# Side-chain replacements in a minibinder against a Rhodobacterales pyrophosphokinase

The starting design is a 68-residue minibinder modelled against a folate-pathway enzyme from Rhodobacterales, 2-amino-4-hydroxy-6-hydroxymethyldihydropteridine pyrophosphokinase.

Target sequence: MKLAHHFLIAMGGNLPSSAGPPADTIRAALAELEKCGAEILSVSRFYQTPCFPPGAGPDYVNAAACIHFDRDAQALLSVLHQVEVQFGRERFERWGRRTLDLDLIAADGQVLPDAETYARWRDLPPEQQTLQAPDQLVLPHPRLQDRAFVLVPMADVAPDWVHPILGQTVSQMLSALPASEIRSVVAL

Starting binder sequence: QPVEYRIVREGDRFFLKSPVQRFETKEARDAKNRRAFVFKYEGRAYAVVLVDGELILRDPFRDNPSRQ

Predicted structure:
Amino acid sequence: MKLAHHFLIAMGGNLPSSAGPPADTIRAALAELEKCGAEILSVSRFYQTPCFPPGAGPDYVNAAACIHFDRDAQALLSVLHQVEVQFGRERFERWGRRTLDLDLIAADGQVLPDAETYARWRDLPPEQQTLQAPDQLVLPHPRLQDRAFVLVPMADVAPDWVHPILGQTVSQMLSALPASEIRSVVAL
Amino acid sequence: QPVEYRIVREGDRFFLKSPVQRFETKEARDAKNRRAFVFKYEGRAYAVVLVDGELILRDPFRDNPSRQ
């Protein structure tokens, strides 16, 4: 698997951990990533976003980071999962309540495992997206272009990153979303 | 205080309900052949999946596809 210079990650949560409220949990997770060999190059502002469905849980805090990591994307994904577990990813996360989510968004312009497989996951019909998930690493994140809570903080750290398949920058993908979705992502 | 959502059968149809919201669902099976209840809201599809007696929300806008 090819090495990358920069990785983009998305971070989020709406429950406290042993490190405190969600914003403090995210900061502690970044520190833990550094202990695991990640160099944090930049971190976005923190944003508040609504939980779905209505009333099911507290609002989320969302952020993004650009990092350097001397191993491949699969190795970084394993580290992200390890840190999620450390911060109390419970055996029964449900109903939009989460201690910490760490999502691998991009490894430079890599398309994993290949363009055909990536496109199959990106292009799943909406109902099928709710019923299945990949059992292997798919990069870029196949739904990032549809997620204001990802794209808004990504614009703080990598506005000019170009999606290797869509040919659009973060800023361009963000501006294509409905204005109401963008407005729901509120800087803290 | 979060509200509780549950699946309620009304005739041949299933609804995901809480004191504050109600969604009509369509029953399906997920990739692991677990019972699922799919619904739409504001142009997006969602599901709740029954796992060991508990309902788990599948939200493709927040779910990490690599977390399976």

The binder's strands lie against target loops bearing Phe52, Pro53 and Trp95, and against the helix bearing Thr130 and Leu131. Its C-terminal tail runs past the target's Arg147 toward Glu84 and Asp101. All structures and outcomes here are computed, and none has been tested by experiment. Each variant is compared with the template, the best design up to that point.

## 1. Ala45→Phe/Val51→Ile

Both binder positions lie on one strand: Ala45 packs against the target's Pro126 and Glu127, while Val51 has no steady target contact. The variant scores above the starting design and becomes the template. Phe45 keeps the same partners and Ile51 stays off the interface. The ring may cover the helix more fully than a methyl group, though neither replacement is tested alone.

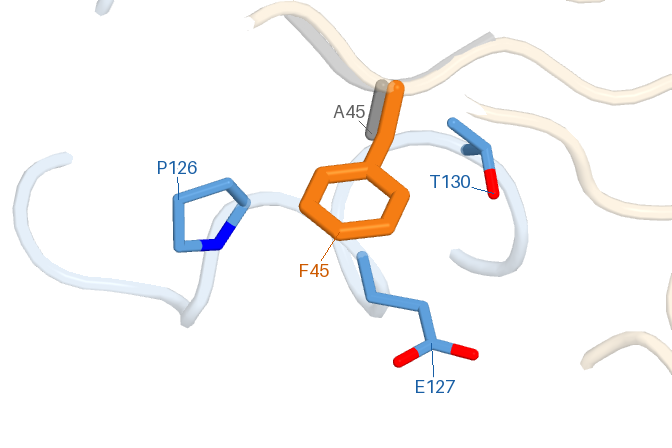
Ala45→Phe beside target Pro126, Glu127 and Thr130, with the old side chain gray, the new one orange and target residues blue. Throughout, dashed lines are the polar contacts of just the one model drawn; a bond that most other predictions lack is treated as absent in the text.

## 2. Glu54→Asp

In the template, this binder strand residue only grazes the target's Phe92. The variant scores level with the template, which is retained. Asp54 forms a salt bridge with target Arg94, but several tail contacts lapse, possibly offsetting it.

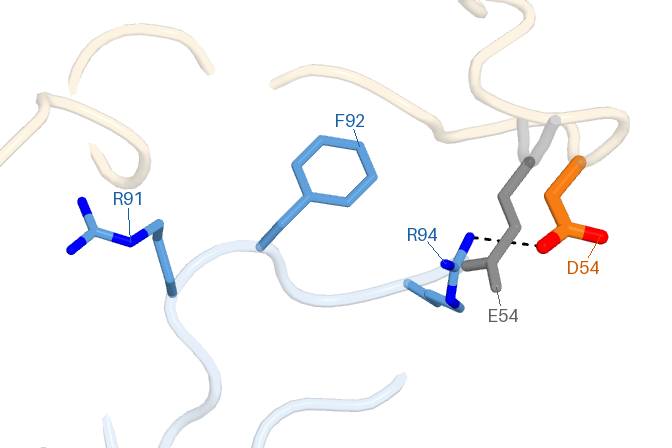
Glu54→Asp with target Arg91, Phe92 and Arg94.

## 3. Leu16→Arg/Phe61→Leu

The binder's Leu16, on a strand, rests against target Trp95. Its Phe61, in the tail, packs on target Arg147 and Phe149 and hydrogen-bonds to Arg147 through the backbone. Together the replacements score far below the template. No reliable pose emerges, so new contacts cannot be assigned. A charge in a nonpolar patch and the loss of an aromatic ring are both plausible causes.

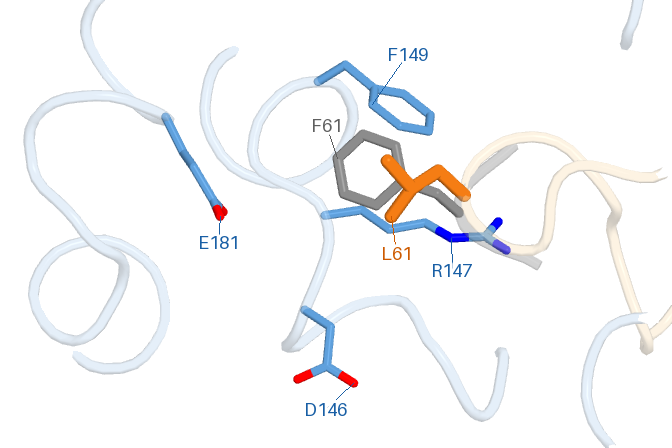
Phe61→Leu with target Asp146, Arg147, Phe149 and Glu181.

## 4. Phe39→Gly/Pro60→Ala

Binder strand residue Phe39 packs against target Phe52. In the tail, Pro60 meets target Gln129 and Thr130 and makes a backbone hydrogen bond to Arg147. This variant scores below the template. Gly39 loses steady contact, Ala60 keeps only Gln129, and binder Val3 parts from target Gly55. Lost packing or a more flexible backbone at either site could account for the drop.

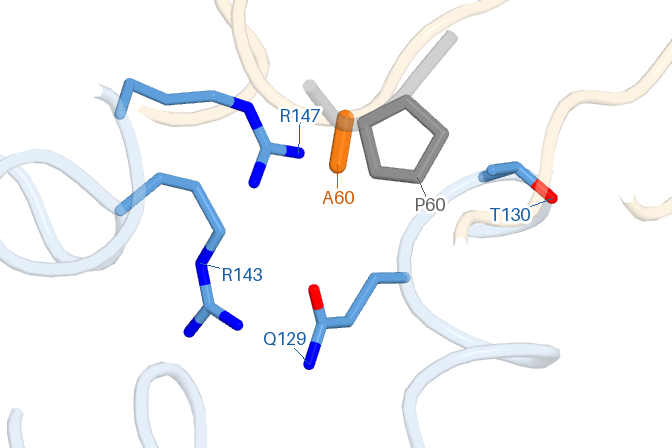
Pro60→Ala with target Gln129, Thr130, Arg143 and Arg147.

## 5. Tyr46→Leu

Tyr46 is one of several strand-borne binder aromatics around the target's Phe52. With leucine here, the design scores below the template. Leu46 merely brushes target Thr130, and the binder's Phe23 and Phe39 also lose Phe52. Some new packing on target Pro53 and Pro54 appears, but the tyrosine seems to organize the aromatic cluster.

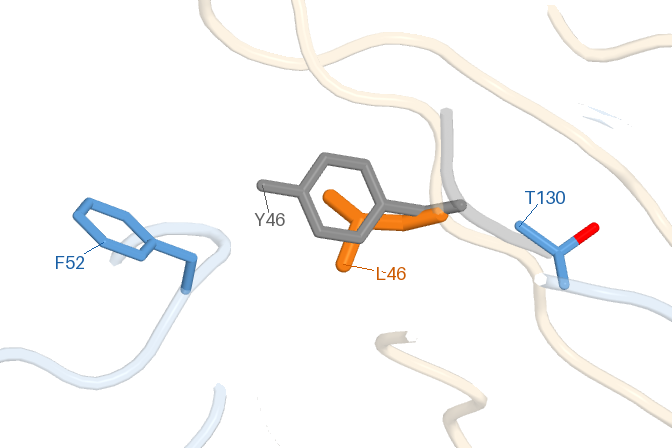
Tyr46→Leu with target Phe52 and Thr130.

## 6. Phe23→Arg

From another binder strand, Phe23 covers target Phe52 and Pro53. The replacement scores far below the template. Arg23 finds no lasting partner, binder Tyr5 loses Pro53, and binder Phe39 loses Phe52. A flexible, charged side chain probably cannot fill this nonpolar site or support the neighboring rings.

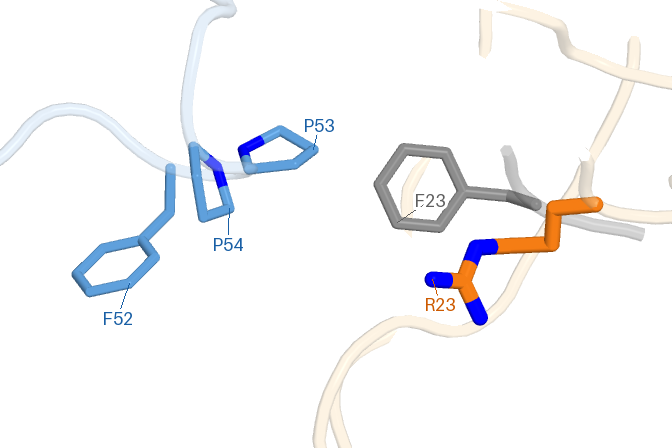
Phe23→Arg with target Phe52, Pro53 and Pro54.

## 7. Val38→Pro

The binder's Val38 sits in a strand, against target Glu127 and Leu131. Proline leaves the design scoring far below the template. Pro38 makes no steady target contact. It also lacks a backbone amide hydrogen and suits strands poorly, so local distortion may add to the lost packing.

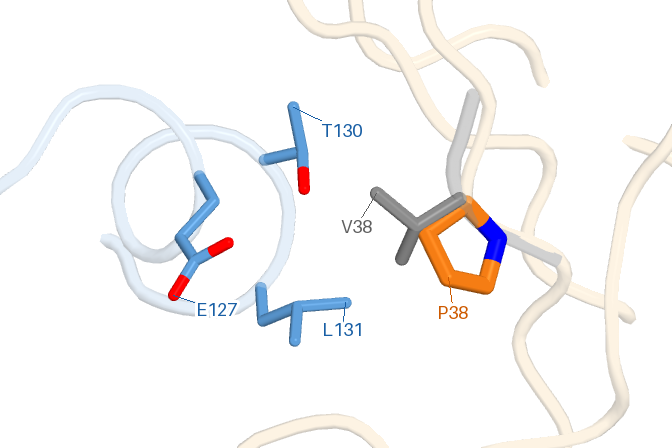
Val38→Pro with target Glu127, Thr130 and Leu131.

## 8. Leu57→Phe

Leu57, on the binder's last strand, touches target Phe52 and Trp95. The variant scores above the template and takes its place. Phe57 keeps both partners and adds Pro53, while binder Pro2, Gln21 and Ile56 gain contacts with target Arg97, Pro54 and Arg94, respectively. A few tail contacts disappear, but the larger ring appears to fill the space among the target's rings better.

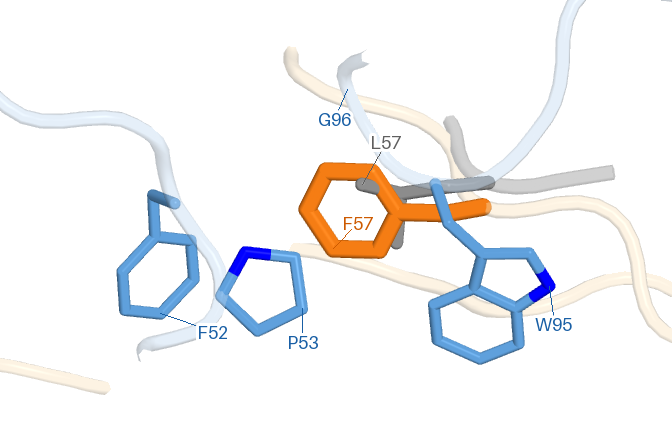
Leu57→Phe with target Phe52, Pro53, Trp95 and Gly96.

## 9. Arg44→Asn/Gln68→Ala

Binder strand residue Arg44 forms a salt bridge with target Glu181, hydrogen-bonds to the Asp146 backbone and packs on Arg147 despite their like charges. The binder's terminal Gln68 skims target His81, Asp135 and Gln136. The pair scores below the template. Asn44 hardly reaches Asp146 and Arg147, while Ala68 settles on target Pro134 and Asp135. Losing arginine's reach and charge is the likelier cause, although it is not isolated.

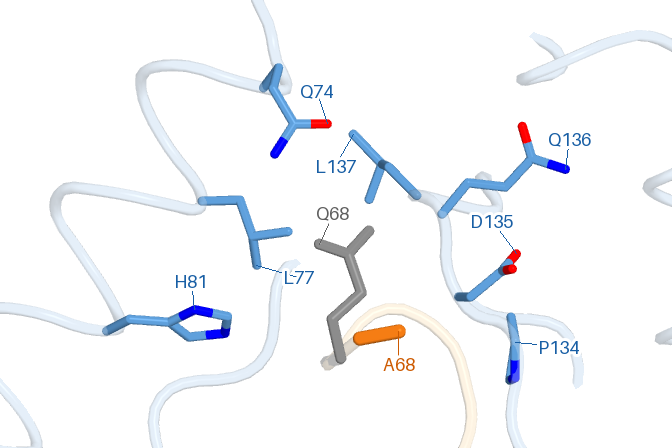
Gln68→Ala with nearby target residues including His81, Pro134, Asp135 and Gln136.

## 10. Val48→Thr/Pro60→Arg

The binder's Val48, on a strand, packs against target Trp95, and its Pro60 against target Thr130. The resulting design scores below the template. Thr48, more polar than valine, scarcely meets Trp95. Arg60 gains a hydrogen bond to target Gln129 and a salt bridge with Asp146, but lies near the positive Arg143 and Arg147. Either replacement could be responsible.

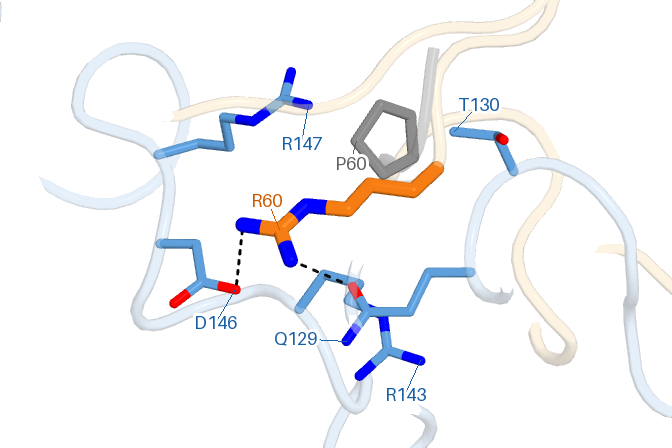
Pro60→Arg with target Gln129, Thr130, Arg143, Asp146 and Arg147.

## 11. Val38→Phe/Phe57→Tyr

Binder Val38 now contacts target Leu131, while binder Phe57 lies against target Phe52, Pro53 and Trp95. This combination scores far below the template. Phe38 adds target Glu127 and Tyr57 keeps all three partners, so their own contacts do not explain the result. Elsewhere, binder Asp30 loses Leu131 and binder Leu55 loses its backbone hydrogen bond to Trp95, suggesting that the extra bulk or the hydroxyl displaces neighbors.

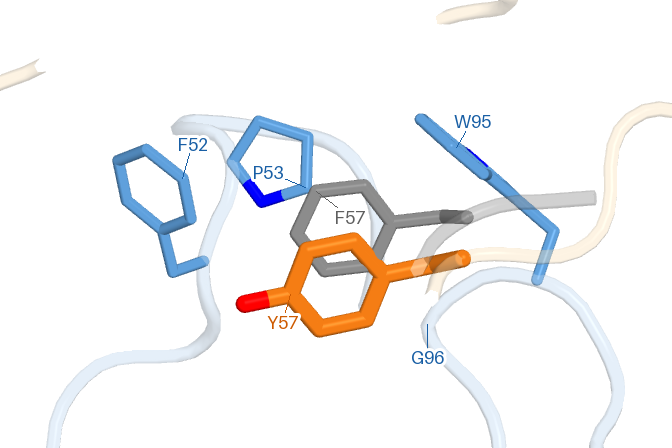
Phe57→Tyr with target Phe52, Pro53, Trp95 and Gly96.

## 12. Tyr5→Phe/Val38→Leu

In the binder's N-terminal loop, Tyr5 packs on target Pro53 and Trp95 and hydrogen-bonds to the Pro54 backbone; Val38 contacts target Leu131. The variant scores far below the template. Leu38 retains Leu131, but Phe5 keeps only Trp95, and binder Phe23 and Phe39 lose target Phe52. The tyrosine hydroxyl may position the cluster. However, every variant that replaces Val38 fares poorly, so the loss of that compact, strand-favoring residue may also matter.

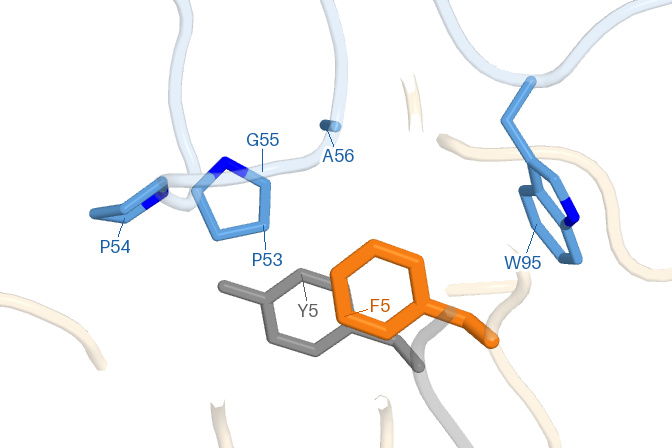
Tyr5→Phe with target Pro53, Pro54, Gly55, Ala56 and Trp95.

## 13. Pro60→Arg

Binder Pro60, which rests on target Thr130, is here replaced alone. The design scores below the template. Arg60 again bonds with target Gln129 and Asp146 and sits near Arg147, while binder Arg58 loses Thr130 and binder Asp63 loses its salt bridge with target Arg98. Proline's packing and rigidity probably matter more than the new polar bonds, which would also fit the alanine variant.

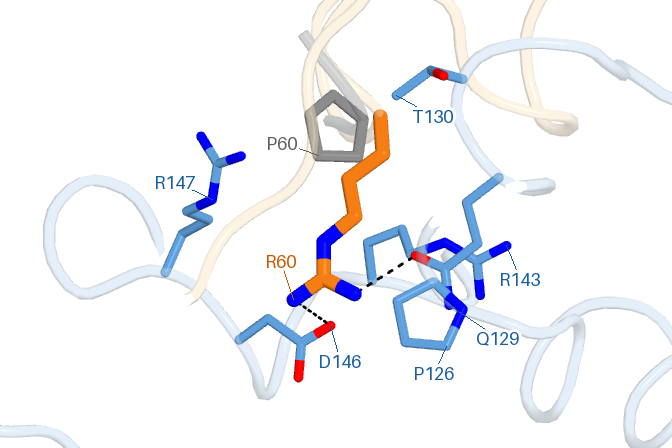
Pro60→Arg with target Pro126, Gln129, Thr130, Arg143, Asp146 and Arg147.

## 14. Glu54→Arg

In the current template, binder Glu54 forms a salt bridge with target Arg94. Reversing the charge leaves the design scoring about the same, and the template stands. Arg54 makes only glancing contact with Arg94. Together with the aspartate result, this suggests that the salt bridge contributes little to predicted binding.

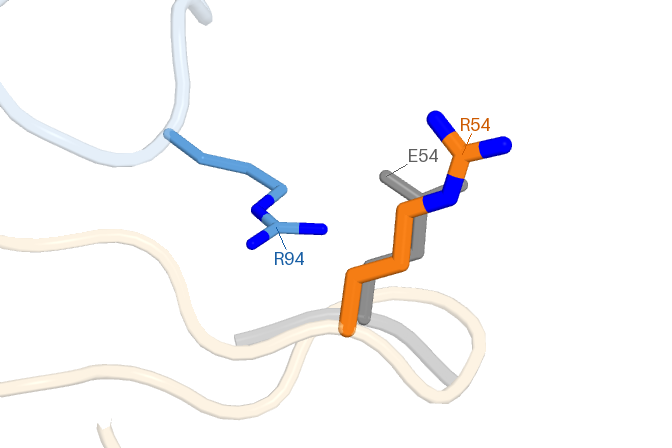
Glu54→Arg with target Arg94.

## 15. Phe57→Leu/Asp63→Asn

Binder Phe57 spans target Phe52, Pro53 and Trp95, and the tail's Asp63 pairs with target Arg98. The double replacement scores far below the template. The pose shifts, Leu57 holds only Phe52, and Asn63 has no steady partner. Leucine already ranks behind phenylalanine at position 57, and neutralizing Asp63 may compound that by loosening the tail.

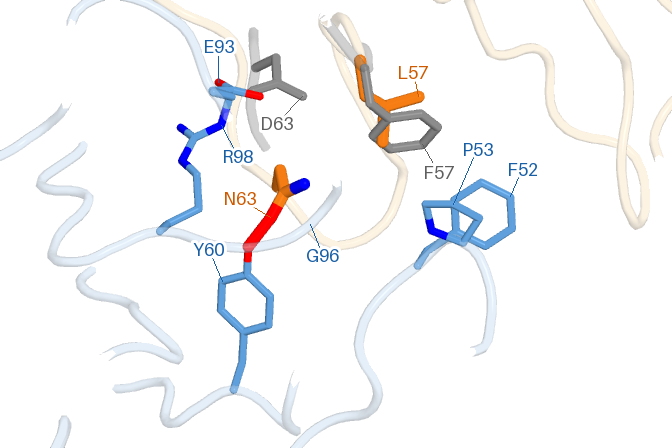
Phe57→Leu/Asp63→Asn, with the old binder laid onto the new pose, beside target residues including Phe52, Pro53 and Arg98.

## 16. Ala47→Glu/Glu54→Leu

Binder strand residue Ala47 lightly touches target Thr130 and Leu131, while Glu54 pairs with target Arg94. This design scores far below the template. Glu47 packs on Thr130, Leu54 barely meets Arg94, and binder Tyr5 and Leu16 lose target Trp95. Since position 54 tolerates either charge, a carboxylate crowded against the helix is the stronger suspect, though neither replacement is tested alone.

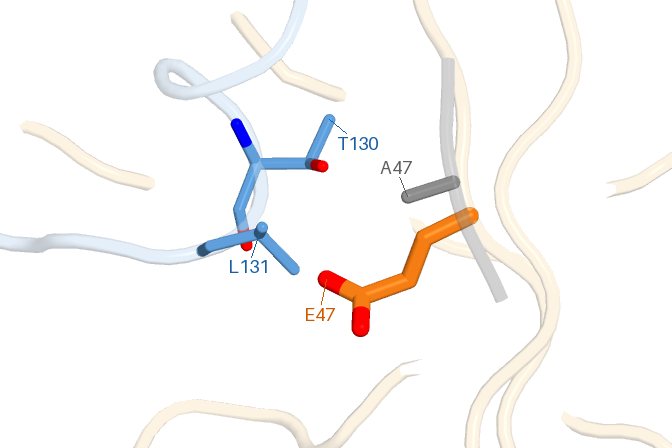
Ala47→Glu with target Thr130 and Leu131.

## The final design

The best design is variant 8, carrying Ala45→Phe/Val51→Ile/Leu57→Phe. It scores far above the starting design, and its interface is predicted with confidence.

Final binder sequence: QPVEYRIVREGDRFFLKSPVQRFETKEARDAKNRRAFVFKYEGRFYAVVLIDGELIFRDPFRDNPSRQ

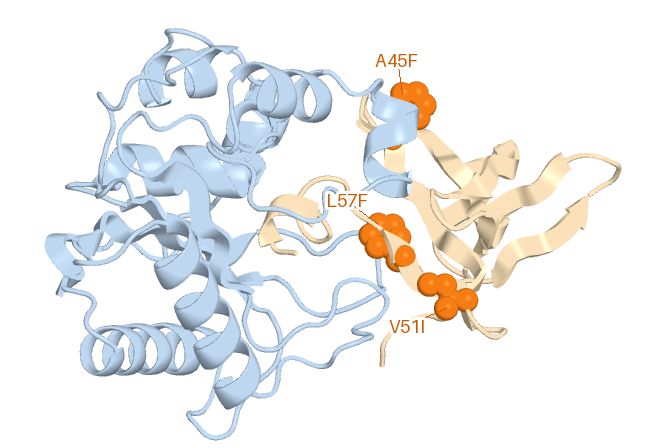
The final complex, with the target pale blue, the binder pale orange and side chains that differ from the start as orange spheres.

## What the predictions favor

The predictions chiefly favor an aromatic, nonpolar surface around the target's Phe52, Pro53 and Trp95. Single replacements support the binder's Phe23, Tyr46 and Phe57. Paired replacements are consistent with keeping its Tyr5, Leu16, Phe39 and Val48.

Against the target helix from Pro126 to Leu131, the favored binder residues are a compact Val38, a small Ala47, a rigid Pro60 and probably an aromatic Phe45. Binder Phe61 packs among target residues including Arg147 and Phe149, while binder Arg44 and Asp63 pair with target Glu181 and Arg98. The evidence for these three comes only from paired replacements. Binder position 54 accepts either charge.

The predictions disfavor putting charge into the nonpolar cluster, shrinking its rings, placing proline in the strand at position 38, and trading Pro60 for arginine even when new polar bonds form.